Interviewer: The target is the LicB_2 protein from Weissella: MAEKTIMLACAAGMSTSMLVKKMQDAAKAAGKDYEIFATSTSDVDEKLASSNKPDVVLLGPQVSYMKKEIQAKTDAAGVPLDVINMMDYGMMKGDNVLKTAEALIS

The starting nanobody, numbered sequentially like the target, is: AVQLQASGGGFVQPGGSLRLSCAASGFTFRIYIMGWFRQAPGKEREFVSAISVESGSTGYADSVKGRFTISRDNSKNTVYLQMNSLRAEDTATYYCAAIVILEGGEISDDYYWGQGTQVTVSS

Folding the sequences together gives this model.
């Protein structure tokens, strides 16, 4: 069973898949047993109610306009939320994004 | 929309150098991040390097760090990738890509992709 679960809420895209892989690689290199996955912003309610409830949600920068809507859902579920830094997203800094998620879990 | 024209690919021996350029054109955008991805036959497309138009901050994949240098000329909406100490594993189609700010101020959903330019490193 994963130590912590990190969910990215993003629009579908190749860049999101690449970022998730980079985060998974960084977690493995650091010896962390994290489950890391992305979902559509439309599925956030379902994932928050699921048996695989995330410990943290990171919102993709391209859907940052939805932050208030998504925050209301994560607050109701007791889950922290932040928006991924656009430079980290665009430059595939999976280690930086992972550090952001870890800071919110602590 | 945005059009990205990549050029400068070619054949080179291991240890050689190439310089790629990518020019962006179009009417209703500003470039936010511009960069390079590559795809070898039978492999998934992978990130190579990117530069912020606003700040000039750069990022590189670990596999190219120290060998490749990205630079920009904002007056021409153009980025360059100087590729030194080329290796056989650098052989790929190189794609220029951009994240843009659209006319309404929205950041684009994903990278816009240009046509690729072939880089072949072989003895």
């Amino acid at each position: 069973m994963a130590e912590k679960t990190i969910m990215l809420a993003c629009a579908a895209g190749m860049s999101t898949s690449m970022l998730v892989k980079k985060m998974q690689d960084a977690a493995k290199a650091a010896g962390k047993d994290y489950e890391i996955f992305a979902t559509s912003t439309s599925d956030v309610d379902e994932k928050l109610a699921s048996s695989n409830k995330p410990d943290v949600v990171l919102l993709g920068p391209q859907v940052s306009y939805m932050k208030k809507e998504i925050q209301a859902k994560t607050d109701a579920a007791g889950v922290p939320l932040d928006v991924i830094n656009m430079m980290d997203y665009g430059m595939m800094k999976g280690d930086n994004v992972l550090k952001t998620a870890e800071a919110l879990i602590s | 929309a945005v059009q990205l024209q990549a050029s400068g690919g070619g054949f080179v021996q291991p240890g050689g150098s190439l310089r790629l350029s990518c020019a962006a054109s179009g009417f209703t955008f500003r470039i936010y991040i511009m960069g390079w991805f590559r795809q070898a036959p039978g492999k998934e497309r992978e990130f190579v390097s990117a530069i912020s138009v606003e700040s000039g901050s750069t990022g590189y994949a670990d596999s190219v760090k120290g060998r490749f240098t990205i630079s920009r000329d904002n007056s021409k909406n153009t980025v360059y990738l100087q590729m030194n100490s080329l290796r056989a594993e650098d052989t790929a189609t190189y794609y220029c890509a951009a994240i843009v700010i659209l006319e309404g101020g929205e950041i684009s959903d994903d990278y816009y992709w240009g046509q690729g330019t072939q880089v072949t490193v072989s003895s």

Designer: All structures and binding effects here are computed predictions, presumably reasonable guesses but not measurements.

Interviewer: Take the binder with isoleucine in place of Ala50 and arginine in place of Glu106. Is that an improvement or a regression?

Designer: A large predicted regression. Ala50 rests against target Met91, while Glu106 has no steady partner. The variant has no reliable pose, so contacts cannot explain the drop.

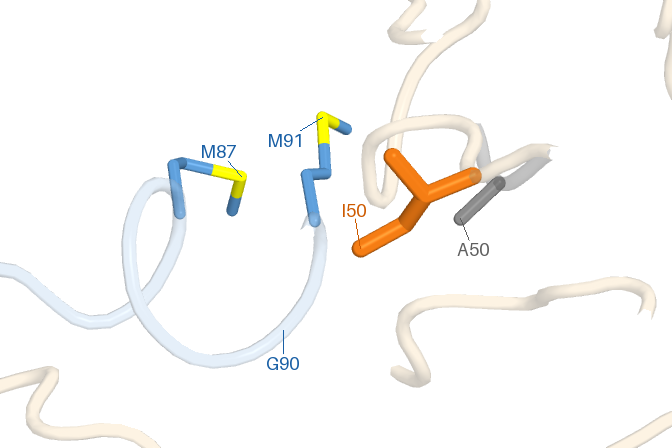
Isoleucine (orange) in place of Ala50 (gray), overlaid on the earlier pose, with target Met87, Gly90 and Met91 (blue). Here and below, any dashes link polar atoms that lie close in one sampled model; the text goes by what most predictions agree on, which may be fewer bonds.

Interviewer: True or false: valine in place of Ser52, with arginine in place of Tyr111, changes binding very little.

Designer: False; predicted binding deteriorates sharply. Ser52 touches target Met87, and Tyr111 lies against target Gly90, hydrogen-bonding to its backbone. The variant's placement is uncertain, and either edit could be responsible.

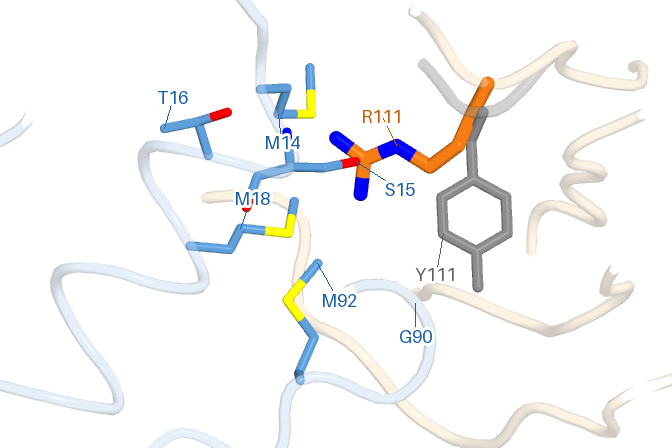
Arginine in place of Tyr111, overlaid on the earlier pose, with target Ser15, Gly90 and Met92.

Interviewer: Is binding enhanced by threonine in place of both Asp109 and Asp110?

Designer: No, it is predicted to be greatly diminished, with no dependable pose. Asp109 makes a backbone hydrogen bond to target Gln62, and Asp110 bonds to target Ser15 and the Met14 backbone. Neutral, branched threonines may not sustain that network.

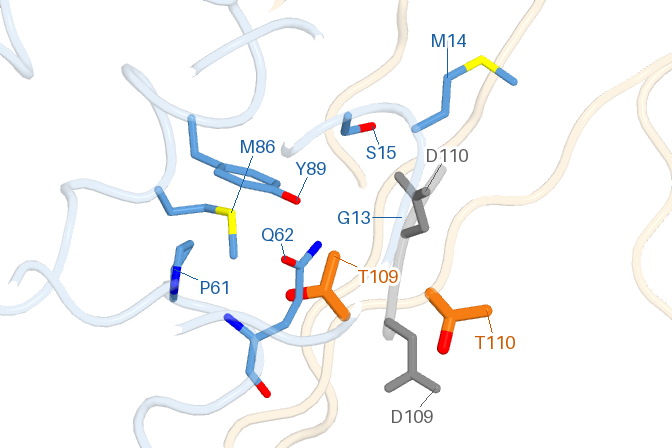
Threonines in place of Asp109 and Asp110, overlaid on the earlier pose, with target Met14, Ser15 and Gln62.

Interviewer: Leucine in place of Ile33, with isoleucine in place of Ala50: improvement or regression?

Designer: A predicted improvement, and both edits carry forward. In CDR1, residue 33 shifts from target Met87 to Met86. In CDR2, Ile50 reaches target Gly90 as well as Met91. The pair probably fits this greasy patch better, though neither edit earns the credit alone.

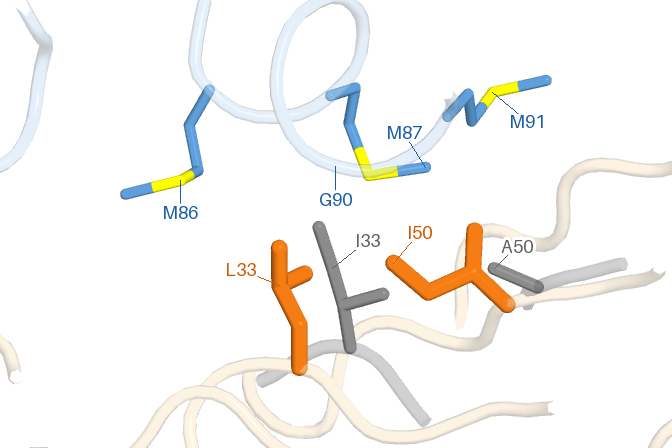
Leucine in place of Ile33 and isoleucine in place of Ala50, with target Met86, Met87, Gly90 and Met91.

Interviewer: True or false: against the best design so far, isoleucine in place of Asp109 changes little.

Designer: False; modelled binding deteriorates badly, leaving no trustworthy pose. Asp109 touches target Ala11 and bonds through backbone to target Gln62. A branched hydrophobic residue may distort this stretch of CDR3.

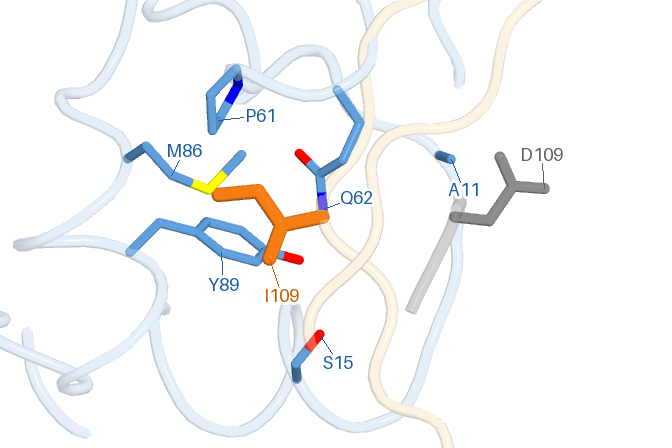
Isoleucine in place of Asp109, overlaid on the earlier pose, with target Ala11 and Gln62.

Interviewer: Does tyrosine in place of Gly59, with leucine in place of Ile107, enhance binding?

Designer: No, expected binding is much diminished. Gly59 grazes target Met91, and Ile107 sits against target Gln62 and Met86. Added bulk or altered branching could interfere, but the new contacts are unresolved.

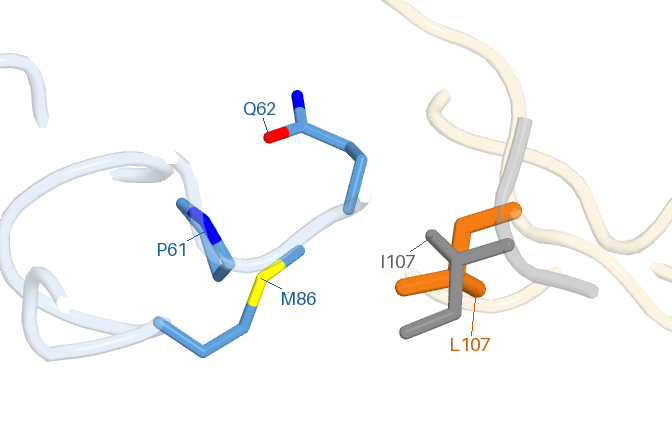
Leucine in place of Ile107, with target Pro61, Gln62 and Met86.

Interviewer: Is arginine in place of Ile50 an improvement or a regression?

Designer: A large predicted regression, with no settled pose. Ile50 covers target Gly90 and Met91, a nonpolar spot that probably cannot accommodate a long, charged side chain.

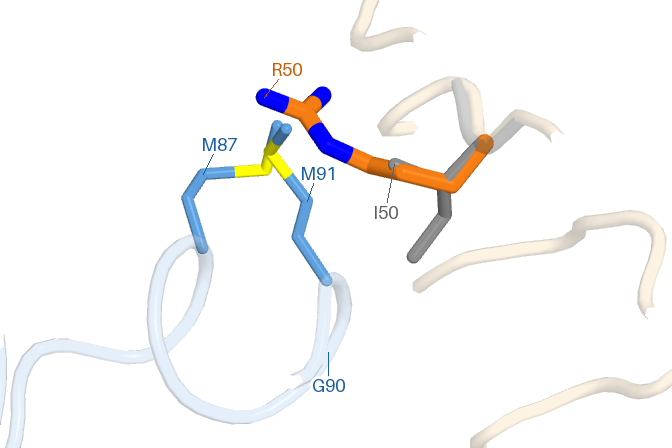
Arginine in place of Ile50, overlaid on the earlier pose, with target Gly90 and Met91.

Interviewer: True or false: isoleucine in place of Ser52 makes little difference.

Designer: False; computed binding deteriorates. Ser52 only brushes target Met87, whereas isoleucine presses against it and Met86. However, binder Ile107 loses target Met86, and binder Glu44 approaches the like-charged target Asp25. Those shifts may outweigh the added packing.

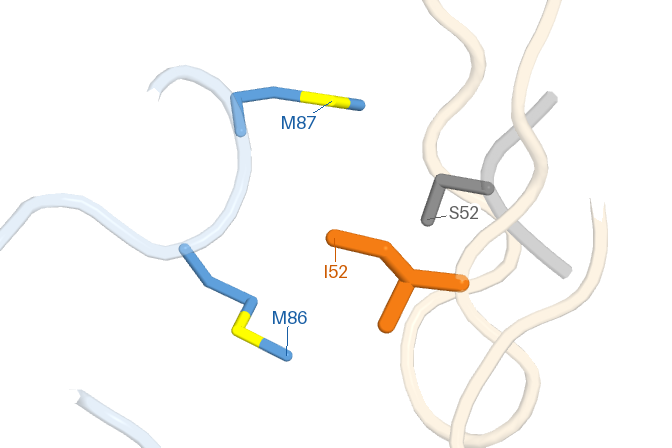
Isoleucine in place of Ser52, with target Met86 and Met87.

Interviewer: Is binding enhanced by glutamine in place of Ile50?

Designer: No, predicted binding is greatly diminished, and the binder cannot be placed reliably. Even an uncharged polar group seems a poor substitute for isoleucine against target Gly90 and Met91.

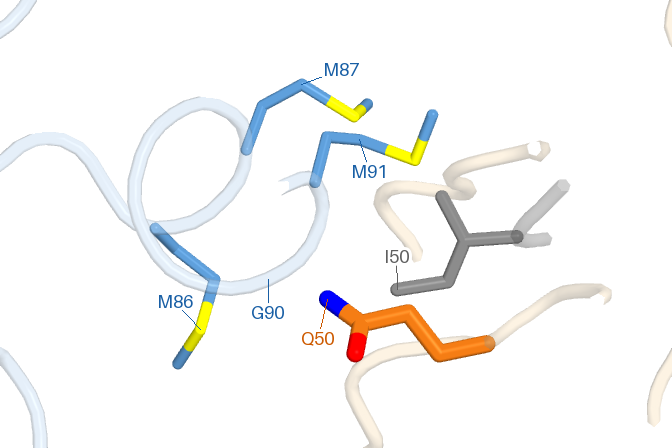
Glutamine in place of Ile50, with target Gly90 and Met91.

Interviewer: Leucine in place of Ile107, with arginine in place of Tyr111: improvement or regression?

Designer: A large computed regression. Ile107 meets target Gln62 and Met86, and Tyr111 meets target Ser15 and Gly90. With both changed and no credible pose, their effects cannot be separated.

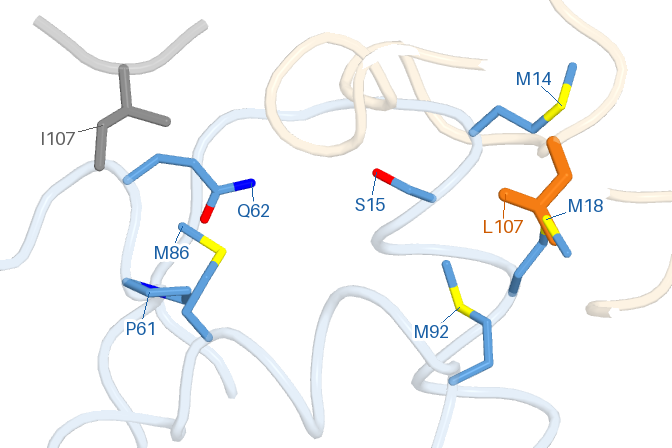
Leucine in place of Ile107, overlaid on the earlier pose, with target Gln62 and Met86.

Interviewer: True or false: leucine in place of Tyr32 changes binding very little.

Designer: False; predicted binding improves, and Leu32 joins the best design so far. Both side chains contact target Met86, but the smaller leucine may fit it more comfortably. Elsewhere, binder Phe47 regains target Met92, while binder Tyr111 loses target Ser15.

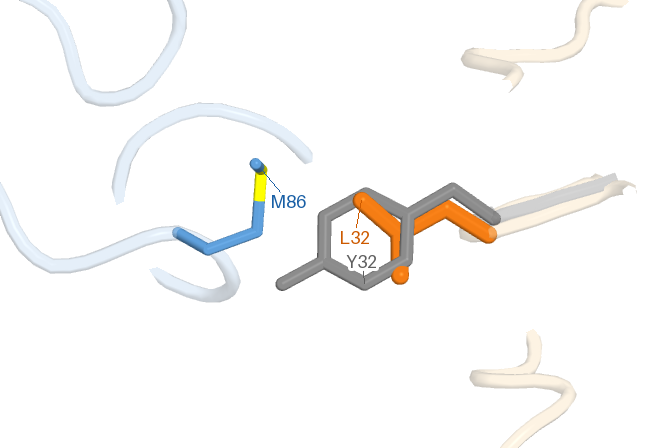
Leucine in place of Tyr32, with target Met86.

Interviewer: Does tyrosine in place of Leu33, with threonine in place of Tyr111, enhance binding?

Designer: No, modelled binding falls steeply, with no clear pose. Tyrosine may crowd target Met86, where Leu33 sits, and threonine may be too short to keep the bond to target Gly90.

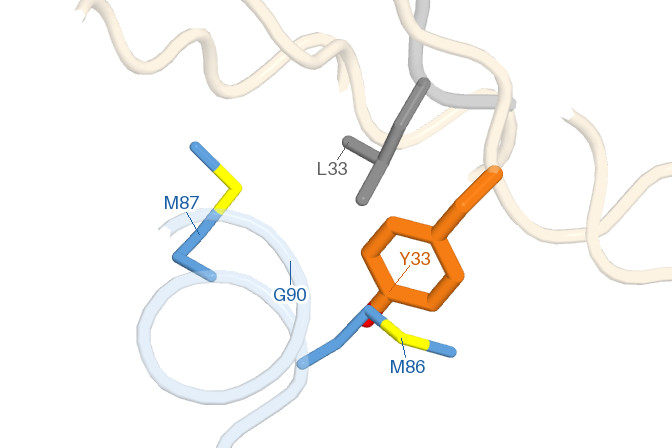
Tyrosine in place of Leu33, with target Met86, Met87 and Gly90.

Interviewer: Is arginine in place of Tyr111, alone, an improvement or a regression?

Designer: A predicted regression. Arginine keeps tyrosine's contacts with target Gly90 and adds hydrogen bonds to target Ser15 and the Tyr89 backbone. Yet binder Asp109 loses its bond to target Gln62, and packing on target Met86 and Met92 thins. The new bonds apparently do not repay that disturbance.

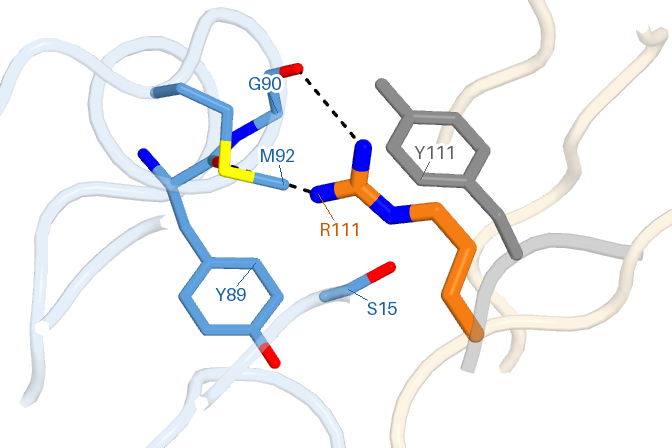
Arginine in place of Tyr111, with target Ser15, Tyr89, Gly90 and Met92.

Interviewer: True or false: arginine in place of Glu106, with lysine in place of Asp109, changes little.

Designer: False; expected binding improves, and both edits are kept. Glu106 has no lasting contact, whereas Arg106 lies against target Tyr65, plausibly because its flat, positive group suits an aromatic ring. Lys109 preserves aspartate's contacts with target Ala11 and Gln62. Either edit, or both, could supply the gain.

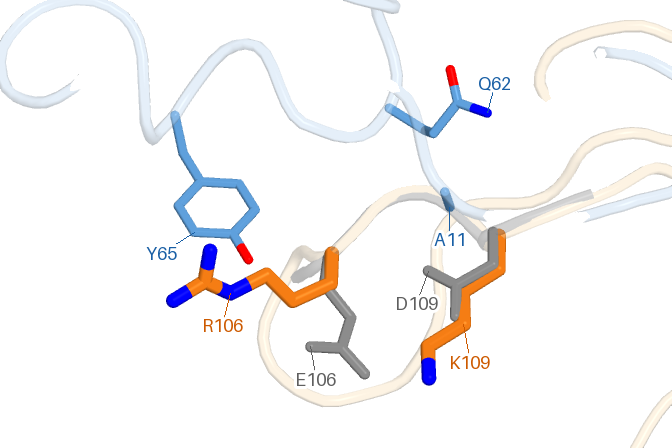
Arginine in place of Glu106 and lysine in place of Asp109, with target Ala11, Gln62 and Tyr65.

Interviewer: Is binding enhanced by leucine in place of Ile107, with tyrosine in place of Asp110?

Designer: No, computed binding is far weaker. Asp110 hydrogen-bonds to target Met14 and Ser15, but tyrosine instead meets target Thr16, Leu19, Tyr89 and Met92. Binder residue 107 leaves target Gln62 and Met86 for Gly13, suggesting that CDR3 is displaced.

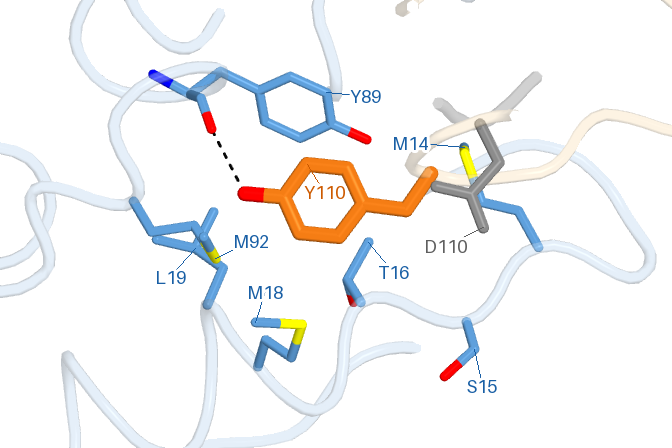
Tyrosine in place of Asp110, with target Thr16, Leu19, Tyr89 and Met92.

Interviewer: Valine in place of Ser57, with leucine in place of Asp110: improvement or regression?

Designer: A large predicted regression. Binder residue 57 skims target Met87 either way. Leu110 touches target Ser15, Gln62 and Tyr89, but its side chain cannot make aspartate's hydrogen bonds. That is a plausible cause, though the edit is not isolated.

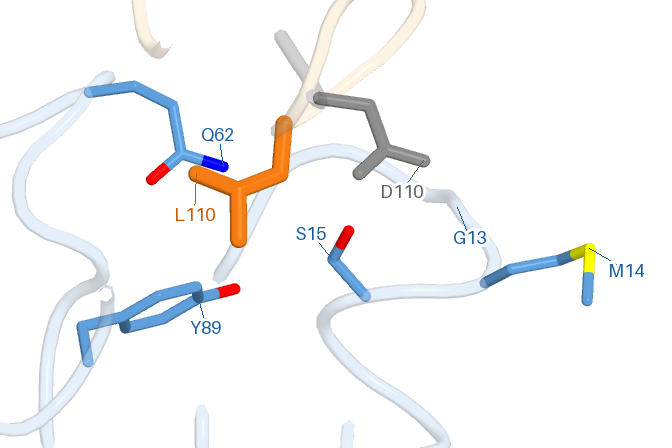
Leucine in place of Asp110, with target Met14, Ser15, Gln62 and Tyr89.

Interviewer: Which design ranks best overall?

Designer: The one carrying Leu32, Leu33, Ile50, Arg106 and Lys109, predicted to bind far better than the start, with a confidently modelled interface: AVQLQASGGGFVQPGGSLRLSCAASGFTFRILLMGWFRQAPGKEREFVSIISVESGSTGYADSVKGRFTISRDNSKNTVYLQMNSLRAEDTATYYCAAIVILEGGRISKDYYWGQGTQVTVSS

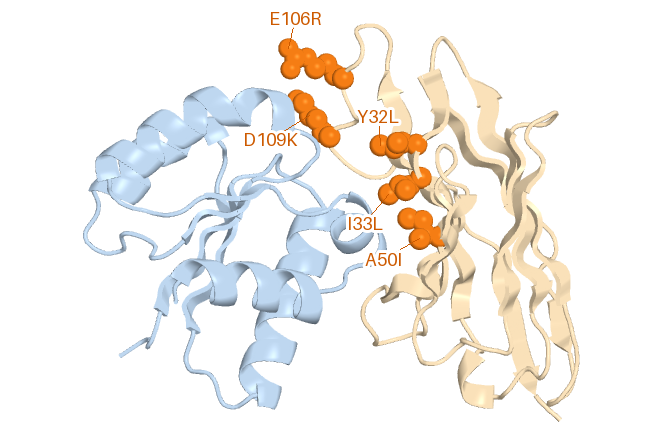
The final complex, with the target pale blue, the binder pale orange and the changed side chains as orange spheres.

Interviewer: What does this target want from a binder?

Designer: The predictions favor hydrophobic cover for its methionines. Binder Leu32, Leu33 and Ile107 gather around target Met86, while binder Ile50 and Phe47 cover target Met91. In the framework, Phe37 meets target Met18 and Met92, and binder Trp113 meets target Met14.

In CDR3, they favor Asp110 for hydrogen bonds to target Met14 and Ser15, Tyr111 against target Gly90, and Arg106 against target Tyr65, paired with Lys109. Binder position 109 keeps its backbone bond with either charge.

They disfavor polar or charged residues at binder position 50, isoleucine at 52 or 109, and arginine at 111. Replacing Ile107 or Asp110 also fares poorly, though always alongside another edit. Combinations are best judged whole: Ile50 with Arg106 ranks far worse on the starting design, yet both belong to the best one.